Redesigning a minibinder against a head-tail adaptor protein

The target is a head-tail adaptor protein, or possibly one domain of it; in tailed phages, proteins of this family help join the capsid to the tail. The structures and binding effects described here were all computed; none was measured in an experiment.

Target sequence: MNPGDLTQRITLQRYAETADGIGGTVAAWSNLATDPSVWAAVKAKGGRESQIEGRTAATFVVVFTIYNRTDLTELDRILWDGVAYNIRGILRRGGASLMLDIEAERGVTQ

The starting design is a minibinder of 81 residues.

Starting binder sequence: GNPPPPVIVKIELEEKDNTIYIRIKSKEGKLIPEDYLKQLINAIKFKKEEGYKIIVEATVPEQIKKAAKEKGLDIEVKELN

Predicted complex (target, then binder):
């Protein structure tokens, strides 16, 4: 993917306790502290079906490509076009690349 | 409808030895949007911290120089003709 193809906007979020402003905390998804809204290239890989404990499960998998950063983890999620995608893996490209590939799936589970 | 895609920059990378050459061509020589440039400069900074020498060739070299300087990033920036 060419970095000039970053045509979509996504928001990076983390599940954490945050201050509620009155001395307590709230456990919730919130934006990452640094540059949570970034440009991305998006490539849908499509639906997948798998057998889990005798049941068919379906997921929708997307690969997001963004400029590299070091503060993203597989416990984070991506909000794209109002839909949350759970990160499955982060590939830090080697060599000269400036890009980070993030494989994520939308929450098709309850 | 769909928002038009922001075809803001074209970026080409070439690695030779331990040097990364980064060619940044903005559409019609226009300035790069600041948050895009911030993300790009941060990625370049990370790559330099990995030990690469970085040479940038850009259609808006002064904008790149200014952004790099603001981040304390010491890189060579040349005009792309």

In the starting model, the binder met the target with its N-terminal loop, its first two strands and its first helix. The helix did most of the work. Binder Y36 lay against target L6, W39 and Y67 and hydrogen-bonded to Y67 and to the backbone of P3. Binder Q39 packed on V38 and Y67 and reached the backbone of W39, and L40 and A43 also sat on Y67. Two charged pairs flanked this patch: binder D35 with target R9, and binder K38 with target D35. Further along the helix, F46 covered target N68 and T70, while K47 hydrogen-bonded to the backbone of G95 and S97. The strands added smaller contacts, with I11 on target P3, L13 on S97 and L98, and E15 and I20 on A96. In the loop, P6 leaned on W39. Each mutant below was built on the best design so far, called the reference.

1. The first mutant combined I11S and Q39I. In the reference, I11 on strand 1 packed on target P3, and Q39 on the helix packed on V38 and Y67 while hydrogen-bonding to the backbone of W39. With both replacements, recognition of the target was predicted to be much poorer, and the reference stayed in place. The model could not place this mutant on the target with confidence, so no new contacts can be read. A likely factor is that isoleucine's side chain cannot form the hydrogen bond that glutamine made.

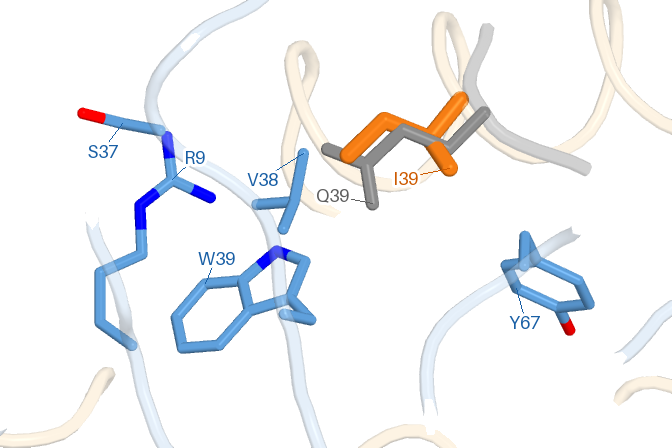
Close-up of Q39I near target residues R9, S37, V38, W39 and Y67, with the old side chain in gray, the new one in orange and the target in blue. These views use one predicted model apiece and draw its polar contacts as dashes; the text goes by what most predictions agree on, which may be fewer bonds.

2. The next mutant carried V9I, I20V, D35K and Q39S. V9 had only grazed target G4, I20 packed on A96, D35 formed a salt bridge with R9, and Q39 made the contacts already described. Predicted binding dropped sharply, and the reference was kept. I9 now reached target P3 and S39 still touched Y67, but V20 and K35 had no lasting contact with the target. Elsewhere, K10 touched target N2, L13 touched A96 and Y36 touched P3, while E15 let go of A96. The lysine at 35 probably hurt, since it set a positive charge where a negative one had paired with target R9.

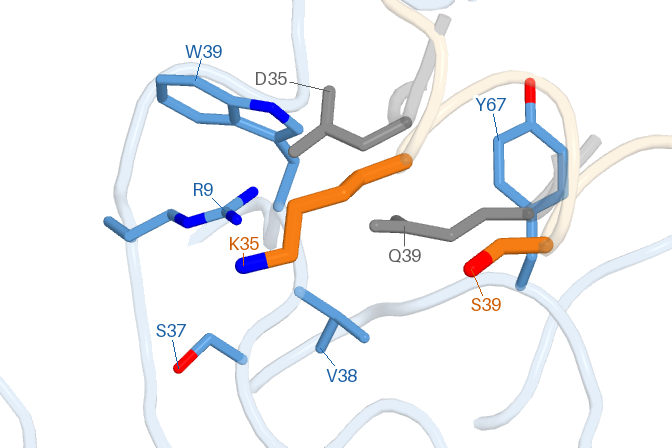
Close-up of Q39S and D35K with target residues R9, S37, V38, W39 and Y67.

3. This mutant paired L13P on strand 1 with F46L on the helix. L13 had packed on target S97 and L98, and F46 on N68 and T70. The mutant was predicted to bind the target better, and it became the new reference. P13 now rested on A96, and L46 covered R69 as well as N68 and T70. P4 gained a contact with target T7, whereas E15 lost A96 and Y36 lost its hydrogen bond to the backbone of P3. Leucine may simply fit this stretch better than the bulkier phenylalanine, but the two replacements were not separated.

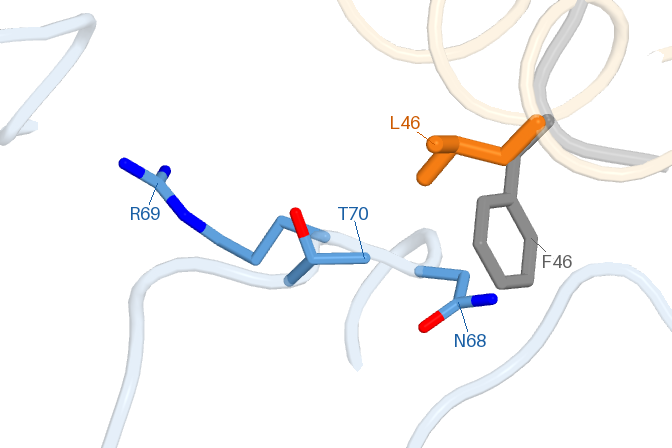
Close-up of F46L with target residues N68, R69 and T70.

4. Two neighboring helix positions changed next, through D35M and K38T. In the reference, binder D35 held a salt bridge with target R9 and a hydrogen bond to W39, and K38 packed on and paired with target D35. The model rated binding as badly impaired, and the reference was unchanged. M35 packed on target S37, T38 only brushed target D35, and Q39 picked up a hydrogen bond to the backbone of S37. The probable cause is the loss of charge, as neither new side chain can form a salt bridge.

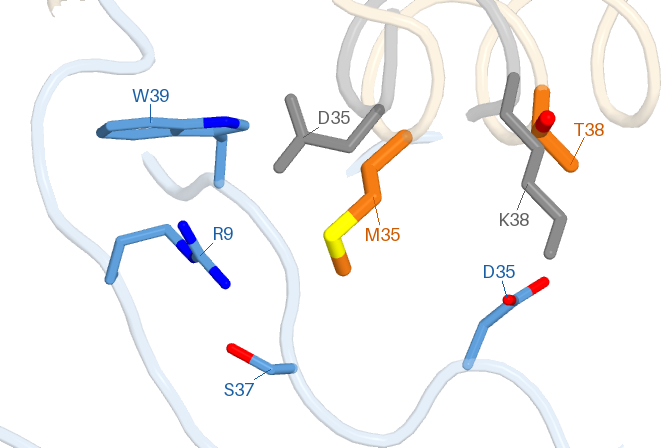
Close-up of D35M and K38T with target residues R9, D35, S37 and W39.

5. Four replacements came together here: E15Y, I22W, Q39D and L46Q. E15 had grazed target G95 and A96, I22 packed on L98, Q39 held V38, Y67 and the backbone of W39, and L46 covered N68, R69 and T70. Recognition of the target was predicted to be far poorer, so the reference was retained. W22 still packed on L98 and D39 on V38 and Y67, but the hydrogen bond to the backbone of W39 was gone. Q46 exchanged its packing for a hydrogen bond to N68, and Y15 barely met A96. P4 lost T7, while Y52 gained packing on G95 and a hydrogen bond to its backbone. Aspartate is shorter than glutamine, which may explain the bond lost at position 39.

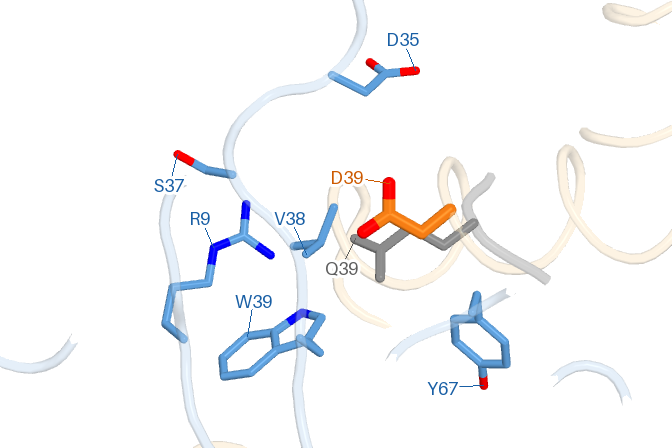
Close-up of Q39D with target residues R9, D35, S37, V38, W39 and Y67.

6. Larger side chains featured in the next mutant: I11M, I20Y, D35F and Q39F. I11 had packed on target P3 and I20 on A96, D35 was bonded to R9 and W39, and Q39 made its usual contacts with V38, Y67 and the backbone of W39. Predicted binding fell steeply, and the reference held. The modelled complex was too uncertain to yield any contacts. Phenylalanine at 35 has no charge to offer target R9, a plausible part of the loss.

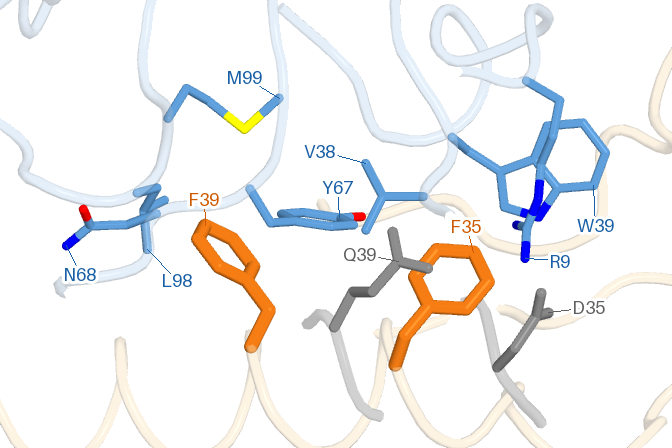
Close-up of Q39F and D35F with target residues R9, V38, W39, Y67, N68, L98 and M99.

7. This mutant joined P5L, K10F, I11V and Q39E. P5 had packed on target W39, K10 had grazed P3, I11 packed on P3, and Q39 held V38, Y67 and the backbone of W39. It was predicted to bind better than its parent and became the reference. L5 and V11 kept their predecessors' contacts, and F10 had no steady one. E39 retained everything Q39 had done and added a salt bridge with target R9. Binder D35 also came to pack on W39, while P4 lost T7. The new charge pairing is the likeliest reason for the gain, though four changes arrived at once.

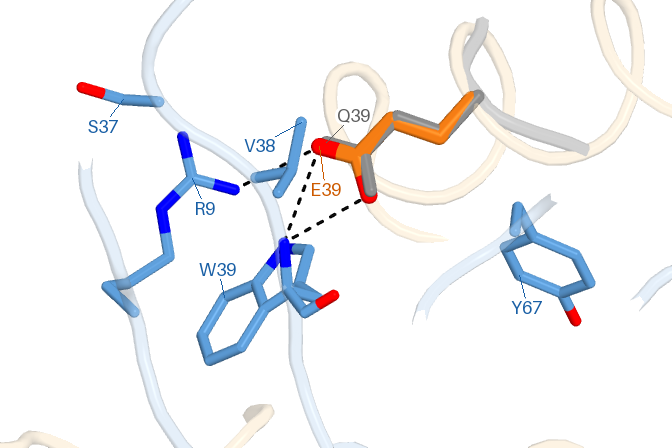
Close-up of Q39E with target residues R9, S37, V38, W39 and Y67.

8. Y36I, E39M, I44F and L46T were tried next, all on the helix. Y36 packed on target L6, W39 and Y67 and hydrogen-bonded to Y67; E39 paired with R9; I44 packed on L98; and L46 covered N68, R69 and T70. Binding was computed to be severely impaired, and the reference was kept. No trustworthy placement emerged, so the new contacts are unknown. One probable factor is that isoleucine at 36 lacks both the aromatic ring and the hydroxyl of tyrosine.

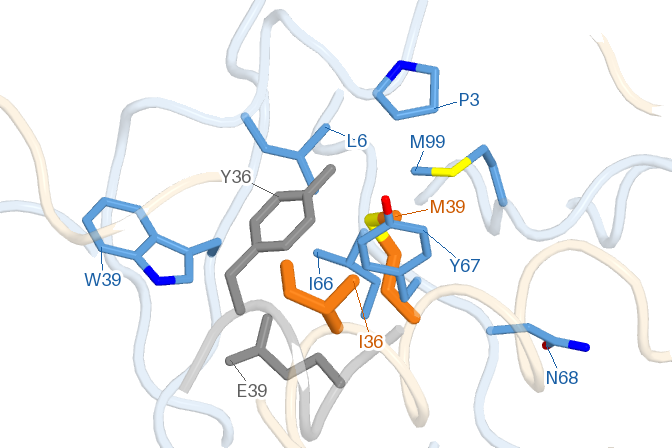
Close-up of E39M and Y36I, laid onto the earlier design's pose, with target residues P3, L6, W39, I66, Y67, N68 and M99.

9. P4Y and L40G made up the next mutant. P4 had only skimmed target T7 and W39, while L40 packed on Y67. Recognition was predicted to be much poorer, and the reference did not change. Y4 found no steady partner and G40 hardly met Y67. Y36 also lost its packing on Y67 and its hydrogen bond there, and K38 no longer packed on target D35. Glycine has no side chain to lay against Y67, which probably weakened this part of the helix.

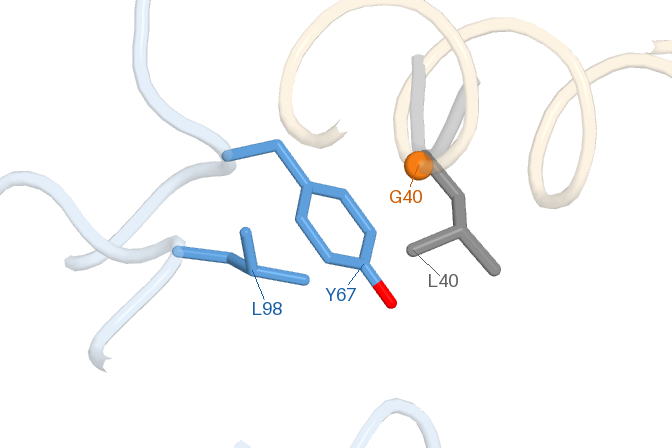
Close-up of L40G with target residues Y67 and L98.

10. N2K, P3M, A43T and Y52L followed. N2 had lightly touched target Q8, R9, W80 and D81, P3 had touched T7 and W39, and Y52 had touched G95; A43 packed on Y67. Predicted binding dropped a great deal, and the reference stayed. T43 packed on both Y67 and L98, M3 still grazed T7, and K2 and L52 had no steady contact. P13 gained L98 and E39 gained W39, but K38 lost its packing on target D35, I44 lost L98, and L46 lost N68. Threonine is larger than alanine and may have disturbed its neighbors, but these contacts do not fully explain so large a fall.

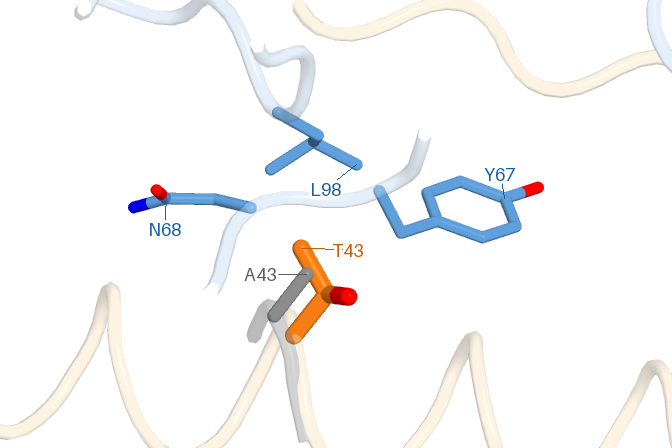
Close-up of A43T with target residues Y67, N68 and L98.

11. The following mutant held N2R, P3A, D35P and K47D. N2 and P3 made only the light contacts just described. D35 bonded to target R9 and W39 and packed on W39, and K47 packed on L98 and hydrogen-bonded to the backbone of G95 and S97. The mutant was predicted to bind far worse, leaving the reference as it was. The model gave no reliable arrangement to inspect. Proline at 35 cannot supply the negative charge that faced target R9, which probably contributed.

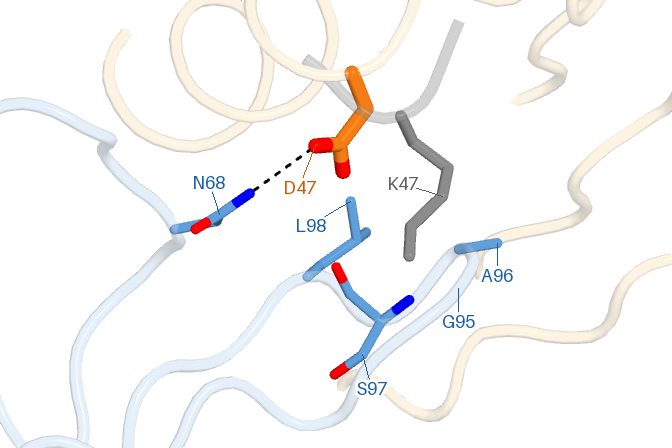
Close-up of K47D with target residues N68, G95, A96, S97 and L98.

12. P3A returned, now with E14D, D35N and L40R. P3 and E14 had made only marginal contacts, the latter with target A96; D35 held R9 and W39, and L40 packed on Y67. In the model, binding was heavily impaired, and the reference remained. Again, the mutant could not be positioned with any assurance. Asparagine is close to aspartate in size but uncharged, so the lost attraction to target R9 is a reasonable suspect.

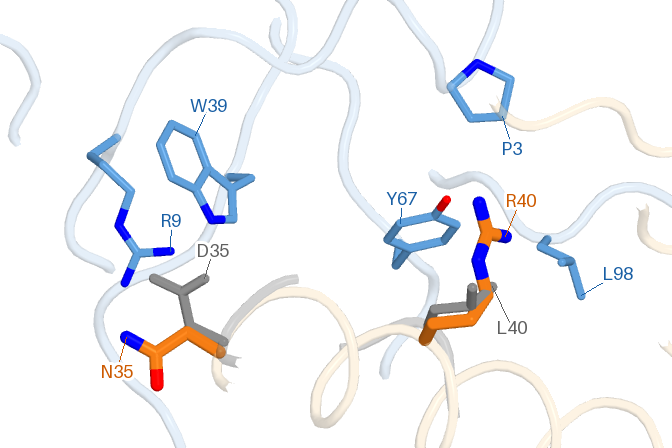
Close-up of D35N and L40R, laid onto the earlier design's pose, with target residues P3, R9, W39, Y67 and L98.

13. Next came P4L, V11I, E39L and L46I. P4 had skimmed target T7 and W39, V11 packed on P3, E39 held R9, V38, Y67 and the backbone of W39, and L46 covered N68, R69 and T70. Recognition was predicted to be much poorer, and the reference was not replaced. I11 and I46 kept their predecessors' contacts, and L4 and I8 both packed on P3. L39 touched only target D35 and V38. L5 and binder D35 came away from W39, and K47 lost its bond to the backbone of S97. Leucine's lack of charge, which ended the salt bridge with R9, probably counted against it.

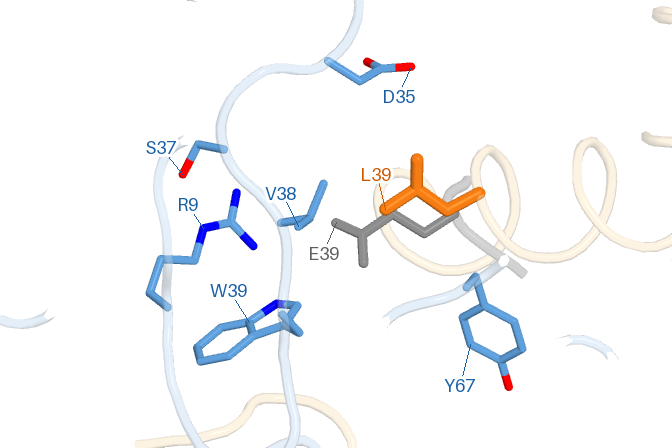
Close-up of E39L with target residues R9, D35, S37, V38, W39 and Y67.

14. This mutant combined E14D, I22S, A43S and L46I. E14 had grazed target A96, I22 packed on L98, A43 on Y67, and L46 on N68, R69 and T70. Predicted binding declined plainly, and the reference was kept. S43 gained packing on N68 and hydrogen bonds to N68 and to the backbone of N68 and L98, and I46 matched L46. S22, however, barely met L98, D14 met nothing steadily, and K47 lost the backbone of S97 and sat near the like-charged R92. I20 gained L98, and Y52 gained a hydrogen bond to the backbone of G95. Serine at 22 is small and polar, a likely handicap beside L98.

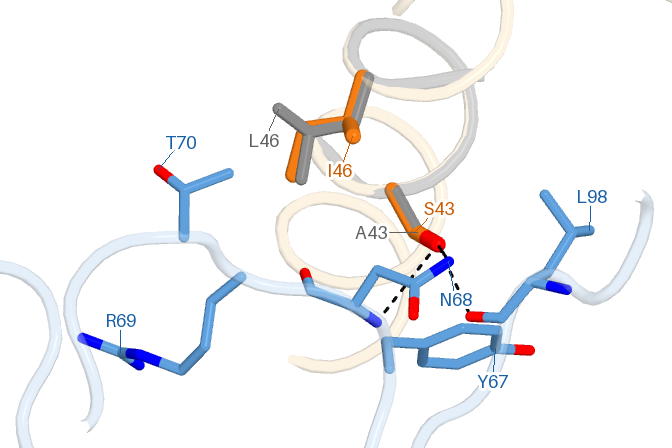
Close-up of A43S and L46I with target residues Y67, N68, R69, T70 and L98.

15. N2A and I20V were paired next. N2 had lightly touched target Q8, R9, W80 and D81, and I20 packed on A96. The mutant was predicted to bind about as well as the reference, which was not replaced. A2 had no steady contact, V20 still packed on A96, and K47 also came to rest there. Valine is hydrophobic like isoleucine, which probably let it fill the same role.

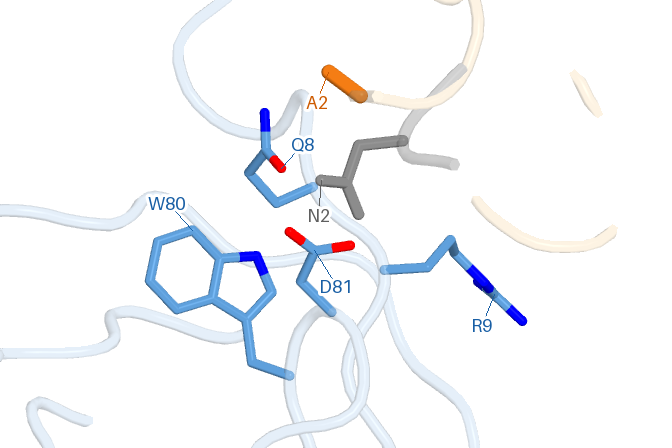
Close-up of N2A with target residues Q8, R9, W80 and D81.

16. Two adjacent helix positions changed in E39I + L40M. E39 held target R9, V38, Y67 and the backbone of W39, and L40 packed on Y67. Binding was computed to be impaired, and the reference stayed. I39 packed on target D35, V38 and Y67, and M40 still covered Y67, but binder D35 lost its packing on W39 and its hydrogen bond there. Isoleucine cannot pair with target R9, which may account for part of the decline.

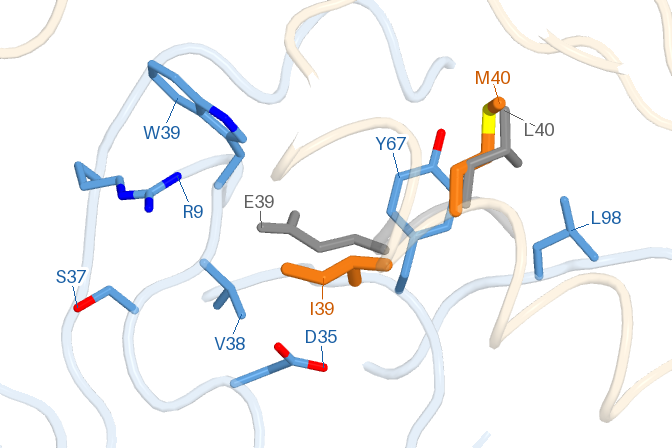
Close-up of E39I and L40M with target residues R9, D35, S37, V38, W39, Y67 and L98.

17. K38R and Y52F came next. K38 had packed on and paired with target D35, and Y52 had grazed G95. Recognition was predicted to be essentially intact, and the reference was carried on unchanged. R38 kept the salt bridge with target D35, F52 grazed G95 as before, and N42 gained a hydrogen bond to target D35. Arginine keeps lysine's positive charge, which probably explains the even result.

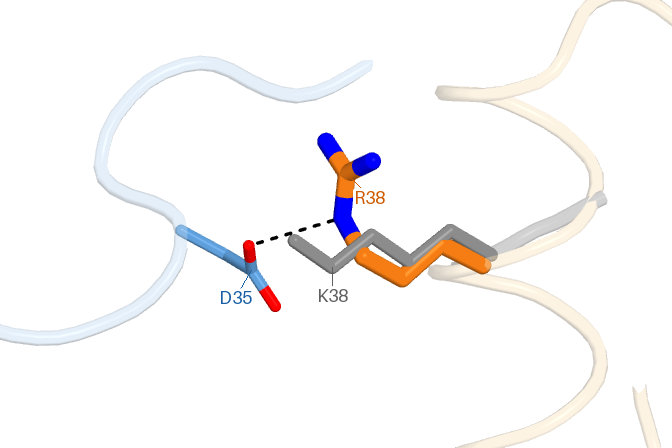
Close-up of K38R with target residue D35.

18. N2R was then combined with A43R. N2 had made its light contacts with target Q8, R9, W80 and D81, and A43 had packed on Y67. Predicted binding fell drastically, and the reference remained. The mutant's placement was too doubtful to describe. Arginine is far larger than alanine and charged, so it was probably hard to fit where A43 had lain against Y67.

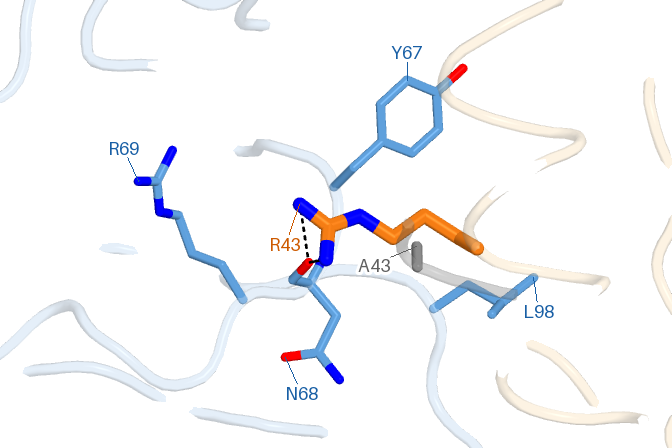
Close-up of A43R with target residues Y67, N68, R69 and L98.

19. The last mutant joined E39V and K47R. E39 held target R9, V38, Y67 and the backbone of W39, while K47 packed on L98 and hydrogen-bonded to the backbone of G95 and S97. The model put its binding level with the reference, which was therefore kept. V39 packed only on target D35, and binder D35 lost its packing on W39. R47 kept both backbone bonds but sat near the like-charged R92, while E50 formed a salt bridge with R92. That new pairing may have offset the one lost at R9.

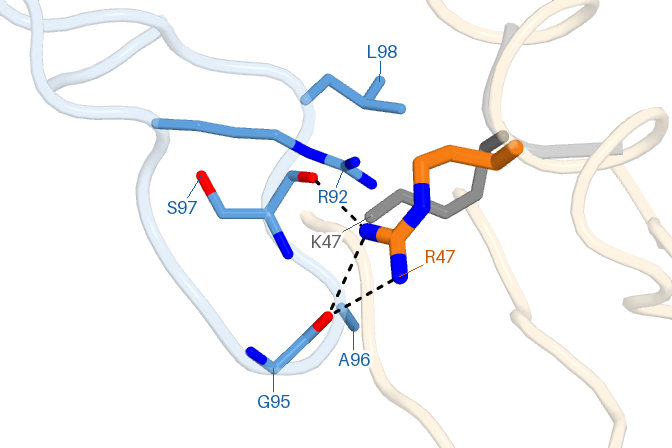
Close-up of K47R with target residues R92, G95, A96, S97 and L98.

The best design overall was therefore the mutant from trial 7, which carries P5L, K10F, I11V, L13P, Q39E and F46L relative to the start. It was predicted to bind far better than the starting design, and its interface was modelled with confidence.

Final binder sequence: GNPPLPVIVFVEPEEKDNTIYIRIKSKEGKLIPEDYLKELINAIKLKKEEGYKIIVEATVPEQIKKAAKEKGLDIEVKELN

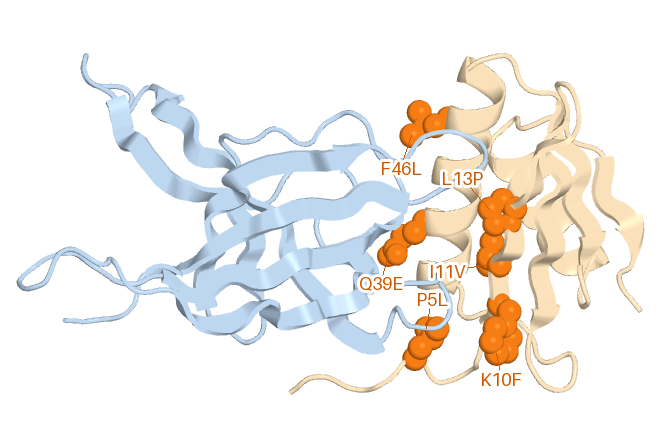
The whole final complex, with the target in pale blue, the binder in pale orange and the side chains that differ from the start as orange spheres.

What this target wants, as far as the predictions show, is a helix that lays a mostly hydrophobic face on W39, Y67 and L98 and places charges at its edge. At binder position 35 they favor aspartate, facing target R9: lysine, methionine, phenylalanine, proline and asparagine all appeared in much weaker mutants, though always with other changes. At 38 they favor a positive charge opposite target D35, and arginine served about as well as lysine. At 39, glutamate adds a second partner for R9 and came in with an improvement, yet valine held level when K47R accompanied it, so the charge looks helpful rather than essential.

Tyrosine at 36 spans L6, W39 and Y67, and its one replacement, isoleucine, came in a much weaker mutant. Position 40 seems to want leucine against Y67; glycine and arginine accompanied large losses, and methionine a plainer one. Position 43 is best left as alanine, since threonine, serine and arginine all came in weaker mutants, even where serine added hydrogen bonds. At 46, leucine suits the N68 to T70 stretch. Isoleucine made the same contacts, but only in weaker mutants, and the polar glutamine and threonine appeared in much weaker ones. A long, positively charged side chain at 47 can reach the backbone of G95 and S97.

On the strands, the predictions favor modest hydrophobic residues: valine or isoleucine at 11 against P3 and at 20 against A96, and isoleucine at 22 against L98. Position 2 matters less, as alanine there, alongside I20V, cost nothing noticeable. The things to avoid are a positive charge facing R9, the loss of the charge facing target D35, and bulk or charge at position 43. Because every mutant changed at least two residues, these remain leanings rather than isolated effects.